Residue by residue: a minibinder for the FrhD protein of coenzyme F420-reducing hydrogenase

The target is the FrhD protein of coenzyme F420-reducing hydrogenase, or possibly one domain of it: MLYPETVIVGCGNPLFADDGLGPAVIEEINRLQLPDNVKAIDGGLGAPHFIFTLVDKAVTKKIVIIDIVDFGAEPGSLTKLSVEDLPPGSYRDAHSWDLTEPLQRLKDSVEITIFGVQPKRVTAPDMEIGLSEEVQKAIPRVVHHVLAEIGVDDGATIVS
The binder is a 70-residue minibinder, and the first incumbent is this starting design: QTIVEVFEKEIKKYQNHVKLVKEMIEALEKLGLPENKEKIEYTEEFVEELEGRVEENKILKKAQEKLEAQ

The predicted pose of the binder on its target:
Amino acid sequence: MLYPETVIVGCGNPLFADDGLGPAVIEEINRLQLPDNVKAIDGGLGAPHFIFTLVDKAVTKKIVIIDIVDFGAEPGSLTKLSVEDLPPGSYRDAHSWDLTEPLQRLKDSVEITIFGVQPKRVTAPDMEIGLSEEVQKAIPRVVHHVLAEIGVDDGATIVS
Amino acid sequence: QTIVEVFEKEIKKYQNHVKLVKEMIEALEKLGLPENKEKIEYTEEFVEELEGRVEENKILKKAQEKLEAQ
């Protein structure tokens, strides 16, 4: 199958501390055995392009996006957002355009859910490897909510 | 995990992305449908971006290795 029915995309740059949250969550998700119609990908800095590349409005029913989001909570806090909840221009990276506009164009055709984790620190342009303790501890909870969102039981087989 | 090790993982990640996206281009080309022309062109541009990220990470890795050798 060329296009998945469900796409899970992690966003961010692991070189900049908590900006590595999305990649880290995808790494954990990919240790699981997912249904064949689900694709989980660490989009890194290419996440906007992956959304357009991996999605076909006739086939894809669900997009789940995982990223850090500053929503004024304690570091490591998890929030579930829809596209309508995003402030204008809330997603940016150094090399591509704002994710908000492509998500707005897809929302009437594809169900879009965003899981945001409150970062403690984002160190760009200074490189710092590793998530803060608070954000690291959030990962199992993020994975749990993502699986529930796509209808996959937490008891899915872990592939080591 | 060191900065150099993260660059190594990023290089491998973007190389895998290139492979995946090229396979998608091939599949779209096999269908031969005119309506896929714009998607193929967009996806070819994405391959170029990903290849650029592979090279950028290789350059940054080499620079970091020189710093650590000092």
Nothing here was measured: the structures and the outcomes are both computer predictions, the outcomes resting on how a model rates each interface.

What happens when the binder's lysine 39, near the start of its second helix, is changed to tyrosine? The design scores far below the incumbent, which stays. Lys39 hydrogen-bonds to the backbone of the target's Phe52 and Val55. Tyr39 keeps the bond to Phe52 and packs on that residue's ring, but loses the one to Val55. Elsewhere, the binder's Met24 and Ala27 each drop a contact with a target leucine. A likely reason is that tyrosine lacks lysine's positive charge.

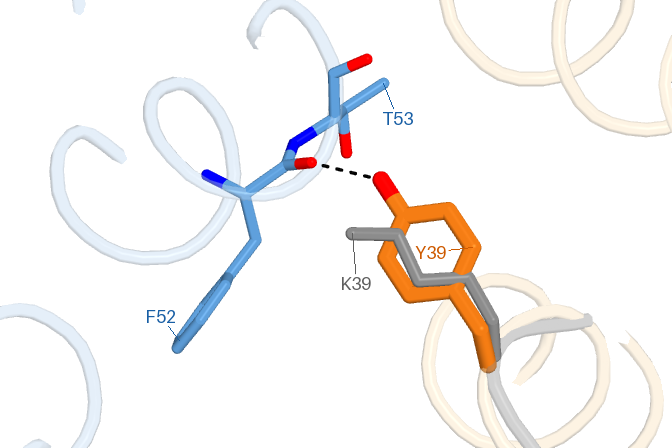
Close-up of lysine 39 to tyrosine, with the old binder laid onto the new pose: old side chain gray, new one orange, and the target's Phe52 and Thr53 blue. Here and below, any dashes link polar atoms that lie close in one sampled model; the text goes by what most predictions agree on, which may be fewer bonds.

Suppose the same lysine 39 to tyrosine edit is joined by lysine 13 to asparagine in the first helix and arginine 53 to lysine in the second. How does the trio fare? There is a large predicted loss, and the incumbent stands. Lys13 forms a salt bridge with the target's Asp42; Asn13 still hydrogen-bonds to that residue, but without a charge to offer it. Arg53 packs on the target's Leu45, while Lys53 has no lasting contact. Tyr39 again loses Val55. The loss can't be divided among the three, though an uncharged partner for Asp42 is plausibly a weaker one.

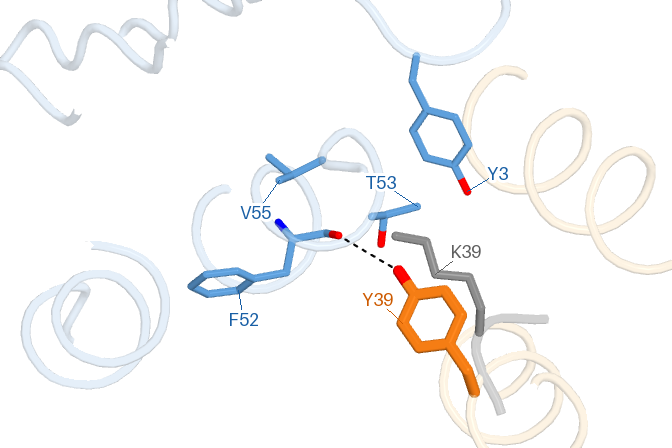
Close-up of lysine 39 to tyrosine, with the target's Tyr3, Phe52, Thr53 and Val55.

Can two tryptophans serve where the binder has histidine 17, in the middle of the first helix, and phenylalanine 46, in the second? With both edits in place, the modelled interaction gets much weaker, so neither is kept. His17 hydrogen-bonds to the backbone of the target's Asp42 and packs on Gly43 and Phe50; Trp17 keeps all but the Gly43 contact. Trp46 stays on the target's His49 and Phe50 and reaches Gly46, but leaves Thr53. The binder's Tyr14 also loses its hydrogen bond to the backbone of Leu45. Tryptophan's bulk may be what disturbs the fit, though the pair doesn't show at which position.

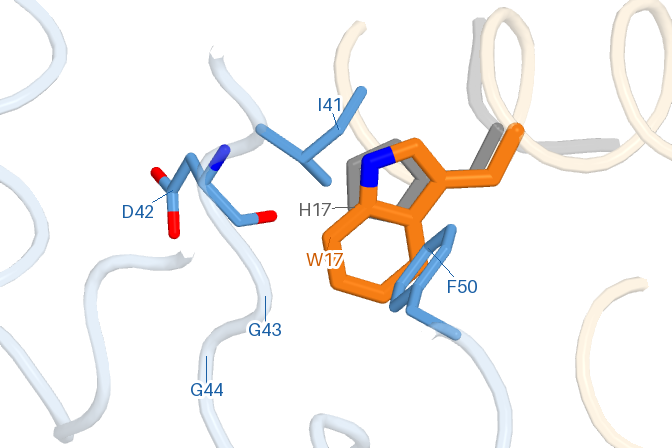
Close-up of histidine 17 to tryptophan, with the target's Ile41, Asp42, Gly43, Gly44 and Phe50.

Three edits now fall in the second helix: glutamate 49 to aspartate, arginine 53 to phenylalanine and glutamate 65 to lysine. Does the prediction favor them? It does: the design comes out ahead and becomes the incumbent, carrying all three forward. Phe53 packs on the target's Leu45, as Arg53 did, and the binder's Tyr14 now packs there too. Asp49 only brushes the target's His49, which Glu49 had hydrogen-bonded. Residue 65 has no lasting contact before or after. An aromatic ring plausibly suits a leucine better than a charged chain does, but no single edit can claim the gain.

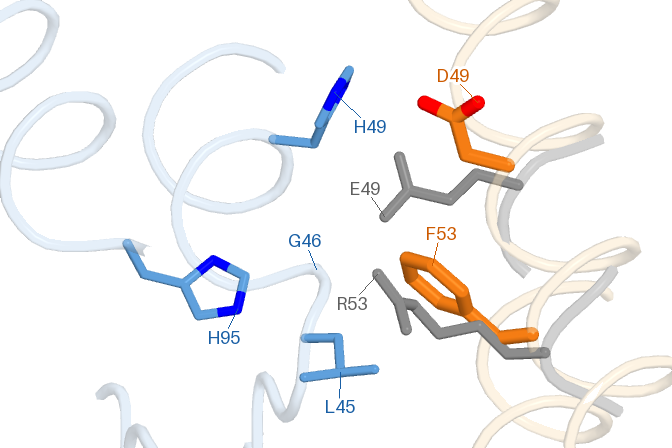
Close-up of arginine 53 to phenylalanine and glutamate 49 to aspartate, with the target's Leu45, Gly46, His49 and His95.

What if the incumbent takes valine 6 to tryptophan in the first helix, with phenylalanine 46 to serine and phenylalanine 53 to isoleucine in the second? Predicted affinity falls sharply, and all three edits are dropped. Trp6 packs on the target's Pro14, Leu15 and Ile129, just as Val6 did, and Ile53 still packs on Leu45. The clearest change is at position 46, where Phe46 packs on Gly46, His49 and Phe50 but Ser46 reaches only His49. Losing that large greasy surface is a reasonable suspect, but not a proven one.

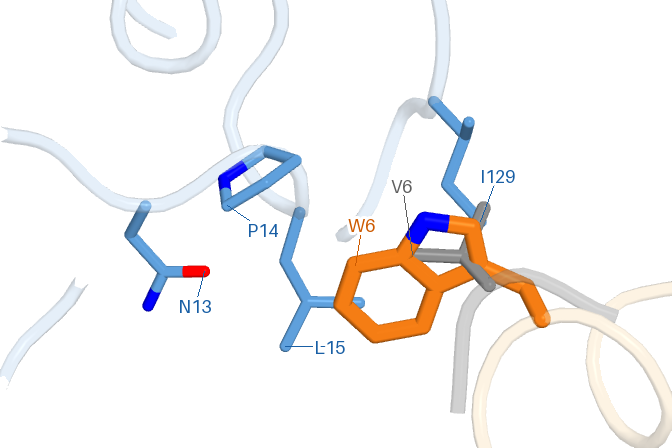
Close-up of valine 6 to tryptophan, with the target's Asn13, Pro14, Leu15 and Ile129.

Would more hydrophobic surface help, through threonine 2 to tyrosine in the leading loop, leucine 20 to phenylalanine in the first helix and lysine 39 to isoleucine in the second? This design scores below the incumbent, which remains. Tyr2 packs on the target's Ile129, and Phe20 on Phe50 and Leu54. Against that, Ile39 has no lasting contact, where Lys39 hydrogen-bonds to Tyr3 and to the backbone of Val55. The binder's Ile3 and Val6 also lose contacts. As with tyrosine at position 39, the missing charge may matter, but here it is one change among three.

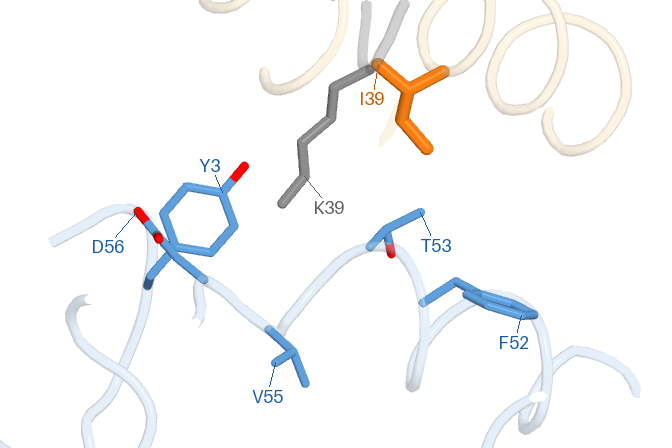
Close-up of lysine 39 to isoleucine, with the target's Tyr3, Phe52, Thr53, Val55 and Asp56.

Leucine 31 lies at the far end of the first helix. What does changing it to glutamine do? Almost nothing: the design is level with the incumbent in the prediction, and the edit isn't adopted. Leu31 has no lasting contact, and Gln31 just grazes the target's Leu2. The binder's Lys39 loses its hydrogen bond to Tyr3, with no visible cost. The position seems to lie at the interface's edge, where side-chain polarity counts for little.

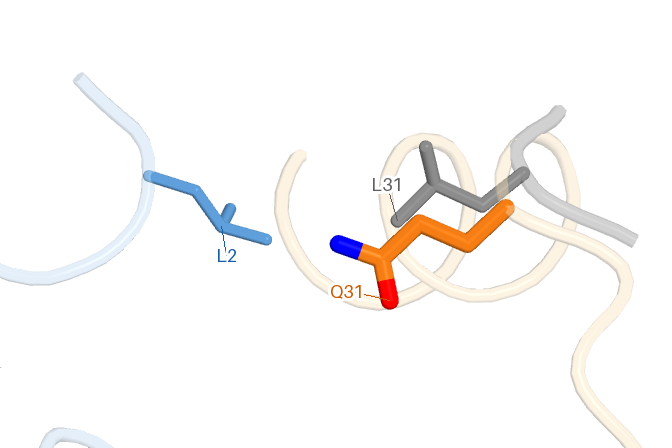
Close-up of leucine 31 to glutamine, with the target's Leu2.

Now take phenylalanine 53, in the second helix, and change it alone to aspartate. Better or worse? There is a predicted loss, so Phe53 stays. It packs on the target's Leu45, and Asp53 touches nothing lastingly. The binder's Tyr14 also loses both its packing on Leu45 and its hydrogen bond to that residue's backbone, and Phe46 loses Gly46. Since this is the only edit, the loss belongs to it. A small, negatively charged side chain is probably a poor match for a leucine.

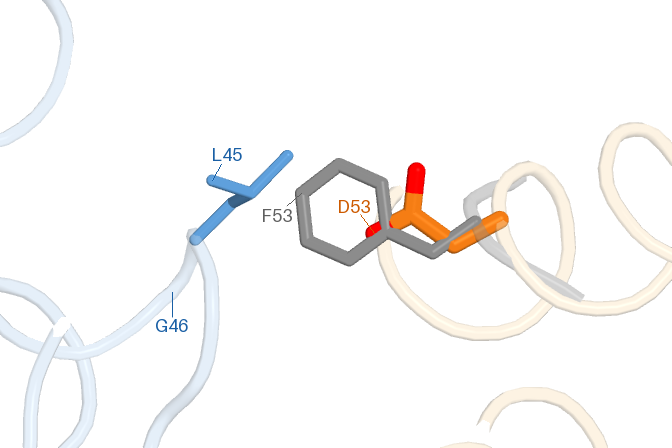
Close-up of phenylalanine 53 to aspartate, with the target's Leu45 and Gly46.

Can glutamine stand in for the binder's histidine 17? As a single edit it comes out behind in the prediction, and the histidine is retained. Gln17 keeps the hydrogen bond to the backbone of the target's Asp42 and the packing on Phe50, but not the contact with Gly43, which tryptophan lost as well. The binder's Lys39 also gives up its bond to Tyr3. The contacts explain only part of this; histidine's size, between the other two, may simply fit best.

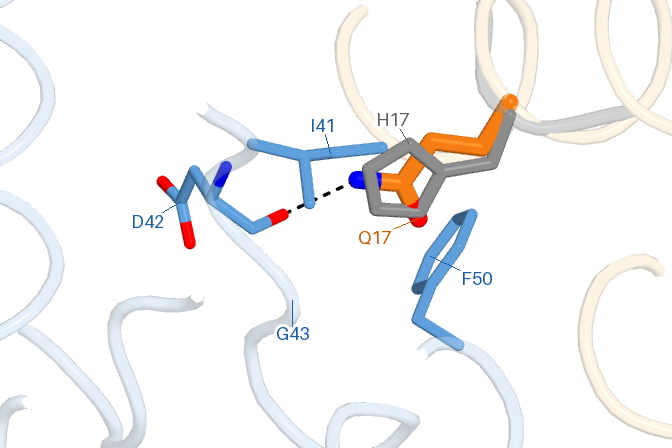
Close-up of histidine 17 to glutamine, with the target's Ile41, Asp42, Gly43 and Phe50.

Phenylalanine 7 sits early in the first helix, against the target's Leu15 and Met127. What follows from changing it to leucine? The modelled interaction gets stronger, and Leu7 joins the incumbent. The contacts alone wouldn't suggest this, since Leu7 keeps Leu15 but gives up Met127. Perhaps a smaller hydrophobic side chain sits more easily here. The edit is alone, so the predicted gain is its own.

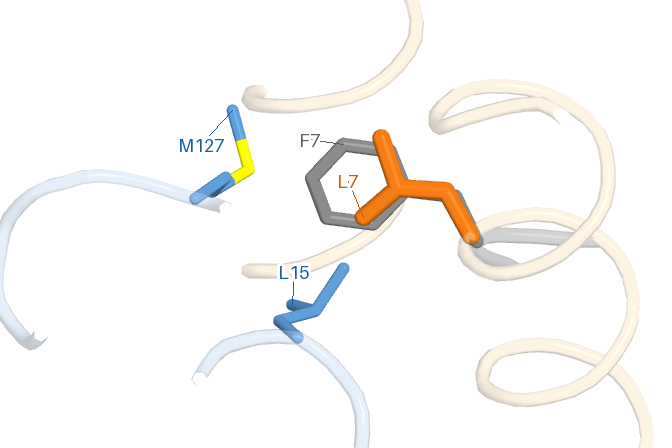
Close-up of phenylalanine 7 to leucine, with the target's Leu15 and Met127.

What does a new negative charge do when asparagine 16, in the first helix, becomes aspartate? Predicted affinity is essentially unchanged, and the incumbent keeps its asparagine. Neither side chain has a lasting contact with the target, which fits the flat result.

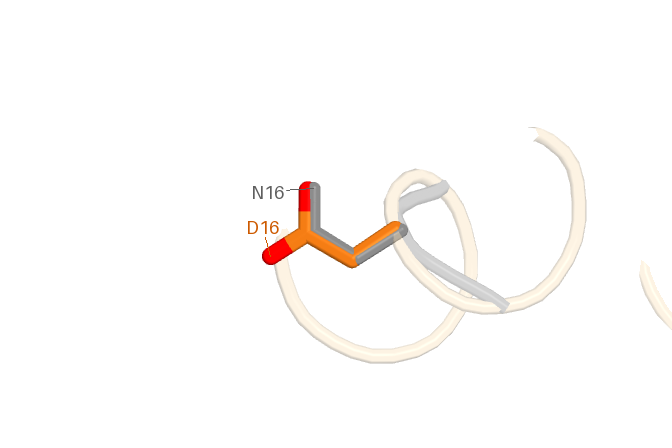
Close-up of asparagine 16 to aspartate, with no target residue near enough to be drawn.

Glutamine at position 17 returns, this time paired with asparagine 57 to serine in the second helix. Does the partner alter the picture? The pair scores below the incumbent and is set aside. Gln17 again loses the target's Gly43 while keeping Asp42 and Phe50. Asn57 had only skimmed Leu15, and Ser57 misses it; the binder's Val21 also loses Phe50. Glutamine 17 gave a loss by itself, so it probably accounts for much of this one.

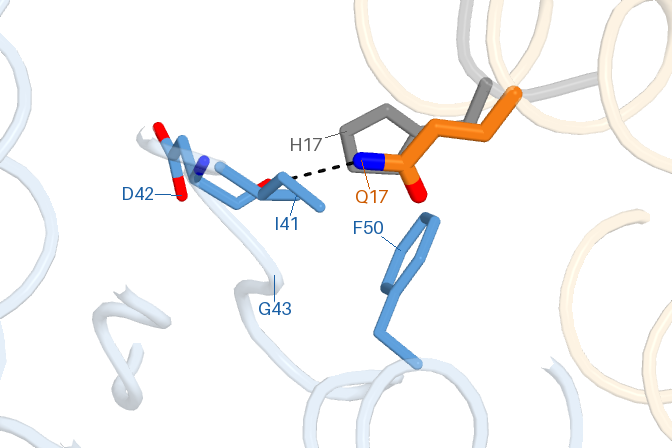
Close-up of histidine 17 to glutamine, with the target's Ile41, Asp42, Gly43 and Phe50.

How much depends on tyrosine 42, in the second helix, if it becomes serine while glutamine 1, at the very start of the chain, becomes leucine? The design breaks even with the incumbent, so neither edit is taken up. Tyr42 packs on the target's His49 and Phe52, whereas Ser42 barely reaches His49. Residue 1 brushes Ile129 either way. The lost packing may be worth little in the prediction, or leucine 1 may offset it; the pair can't say which.

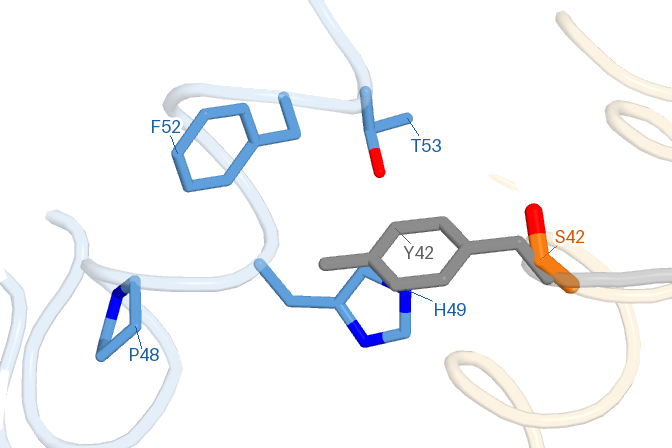
Close-up of tyrosine 42 to serine, with the target's Pro48, His49, Phe52 and Thr53.

Consider tyrosine 14 to glutamate in the first helix, with tyrosine 42 to isoleucine and aspartate 49 to tyrosine in the second. Where does this leave the binder? Behind the incumbent in the prediction, which therefore holds. Glu14 keeps the hydrogen bond to the backbone of the target's Leu45 but loses the packing on it. Ile42 leaves His49 and Phe52 for a faint touch on Arg105. Tyr49 packs on Trp97, where Asp49 hydrogen-bonds to His49 in the incumbent's model. A charged side chain probably suits Leu45 less well than tyrosine's ring, but the three effects are tangled.

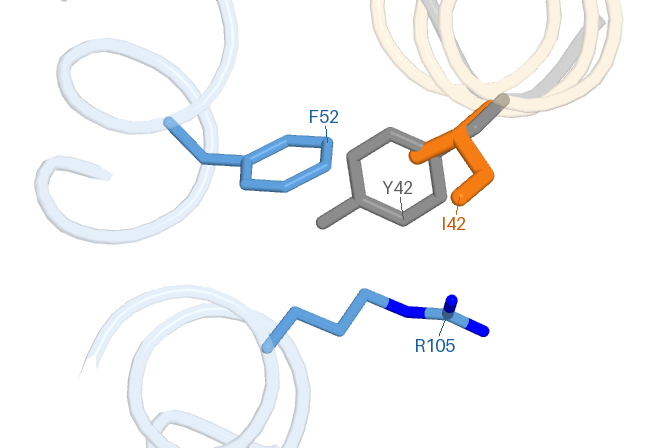
Close-up of tyrosine 42 to isoleucine, with the old binder laid onto the new pose and the target's Phe52 and Arg105.

The binder's glutamate 10 sits close to the target's Asp42, like charge facing like. Is it worth changing to tyrosine, along with alanine 27 to isoleucine and phenylalanine 53 to leucine? The result is a predicted loss, and all three are left out. Yet the contacts look richer: Tyr10 hydrogen-bonds to Asp42 and keeps Pro14, Ile27 packs on Leu2, and Leu53 packs on Leu45 and Ala94. Nothing in them explains the drop, a reminder that more contacts needn't mean a better prediction.

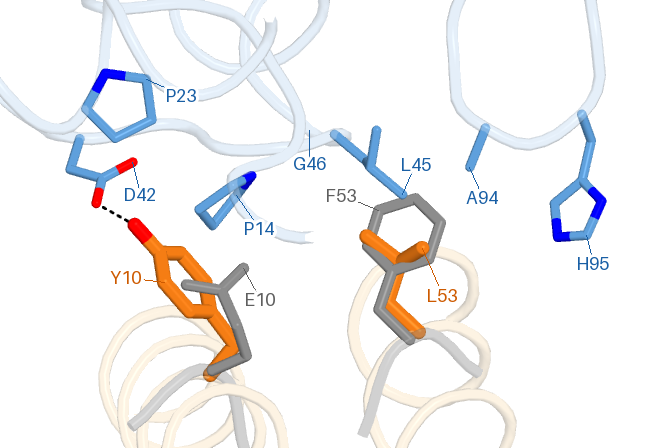
Close-up of glutamate 10 to tyrosine and phenylalanine 53 to leucine, with the target's Pro14, Pro23, Asp42, Leu45, Gly46, Ala94 and His95.

Arginine carries the same charge as lysine. Can it replace lysine 13 when phenylalanine 46 also becomes threonine and phenylalanine 53 becomes leucine? The design falls far behind the incumbent, which is unchanged. Arg13 keeps the salt bridge with the target's Asp42 and adds Gly44, and Leu53 still packs on Leu45. Thr46 hydrogen-bonds to Thr53 but loses Gly46 and Phe50. As with serine, the smaller and more polar side chain at 46 is a plausible cause, not an isolated one.

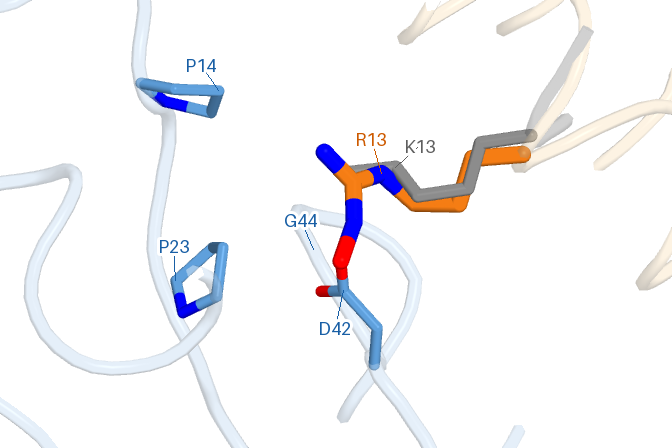
Close-up of lysine 13 to arginine, with the target's Pro14, Pro23, Asp42 and Gly44.

What do leucine 33 to proline, in the loop between the helices, and threonine 43 to asparagine, in the second helix, do together? Predicted affinity rises, and both edits enter the incumbent. Thr43 only skims the target's Thr53, while Asn43 hydrogen-bonds to it. Residue 33 has no lasting contact in either form. The binder's Lys39 trades its bond to the backbone of Val55 for a salt bridge with Asp56. Asparagine's polar side chain plausibly suits a threonine, but proline's share is unknown.

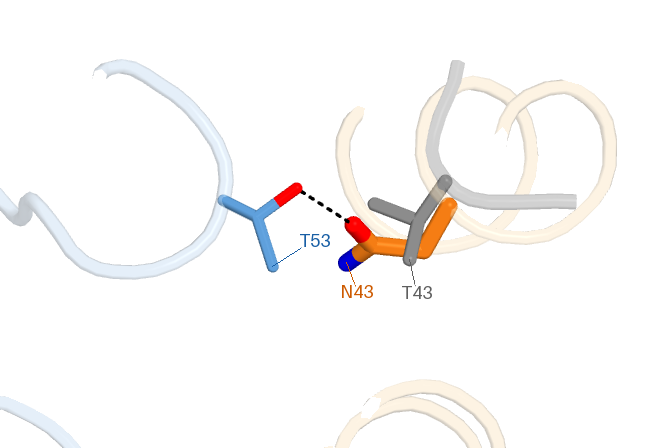
Close-up of threonine 43 to asparagine, with the target's Thr53.

That incumbent is the best design overall, a large predicted gain over the start. It carries phenylalanine 7 to leucine, leucine 33 to proline, threonine 43 to asparagine, glutamate 49 to aspartate, arginine 53 to phenylalanine and glutamate 65 to lysine: QTIVEVLEKEIKKYQNHVKLVKEMIEALEKLGPPENKEKIEYNEEFVEDLEGFVEENKILKKAQKKLEAQ

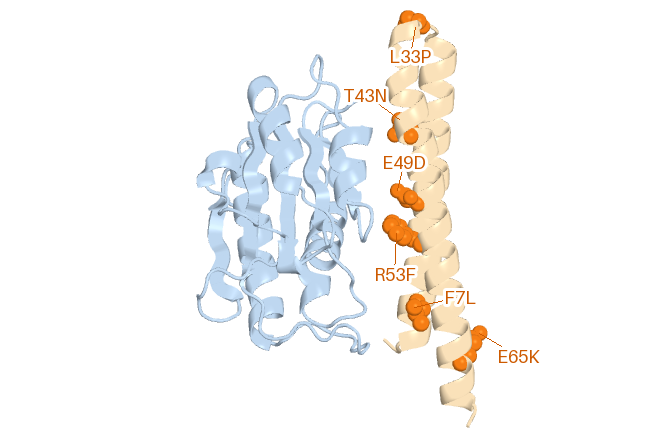
The whole final complex, target pale blue and binder pale orange, with the side chains that differ from the start as orange spheres.

What, then, does this target want from a binder? The predictions favor a first helix whose Ile3, Val6 and Leu7 lay hydrophobic side chains on the target's Pro14, Leu15, Met127 and Ile129, with leucine preferred to phenylalanine at position 7. They favor histidine at 17, beside Asp42, Gly43 and Phe50: glutamine loses alone, and tryptophan lost in a pair. Lysine at 13 answers Asp42's negative charge, though its replacements were tried only in company. Lysine also looks best at 39, where tyrosine alone costs a great deal and isoleucine lost within a group.

In the second helix, position 53 calls for a large hydrophobic side chain against Leu45. Phenylalanine is the safest choice, aspartate is a poor one, and isoleucine and leucine appeared only in losing groups. Phenylalanine at 46 looks valuable, since tryptophan, serine and threonine all came with large losses, though never alone. Asparagine at 43, facing Thr53, is promising but untested by itself. Positions 16 and 31 tolerate change and offer little. The things to avoid are charge against Leu45, loss of the lysine at 39, and trust in a contact tally alone.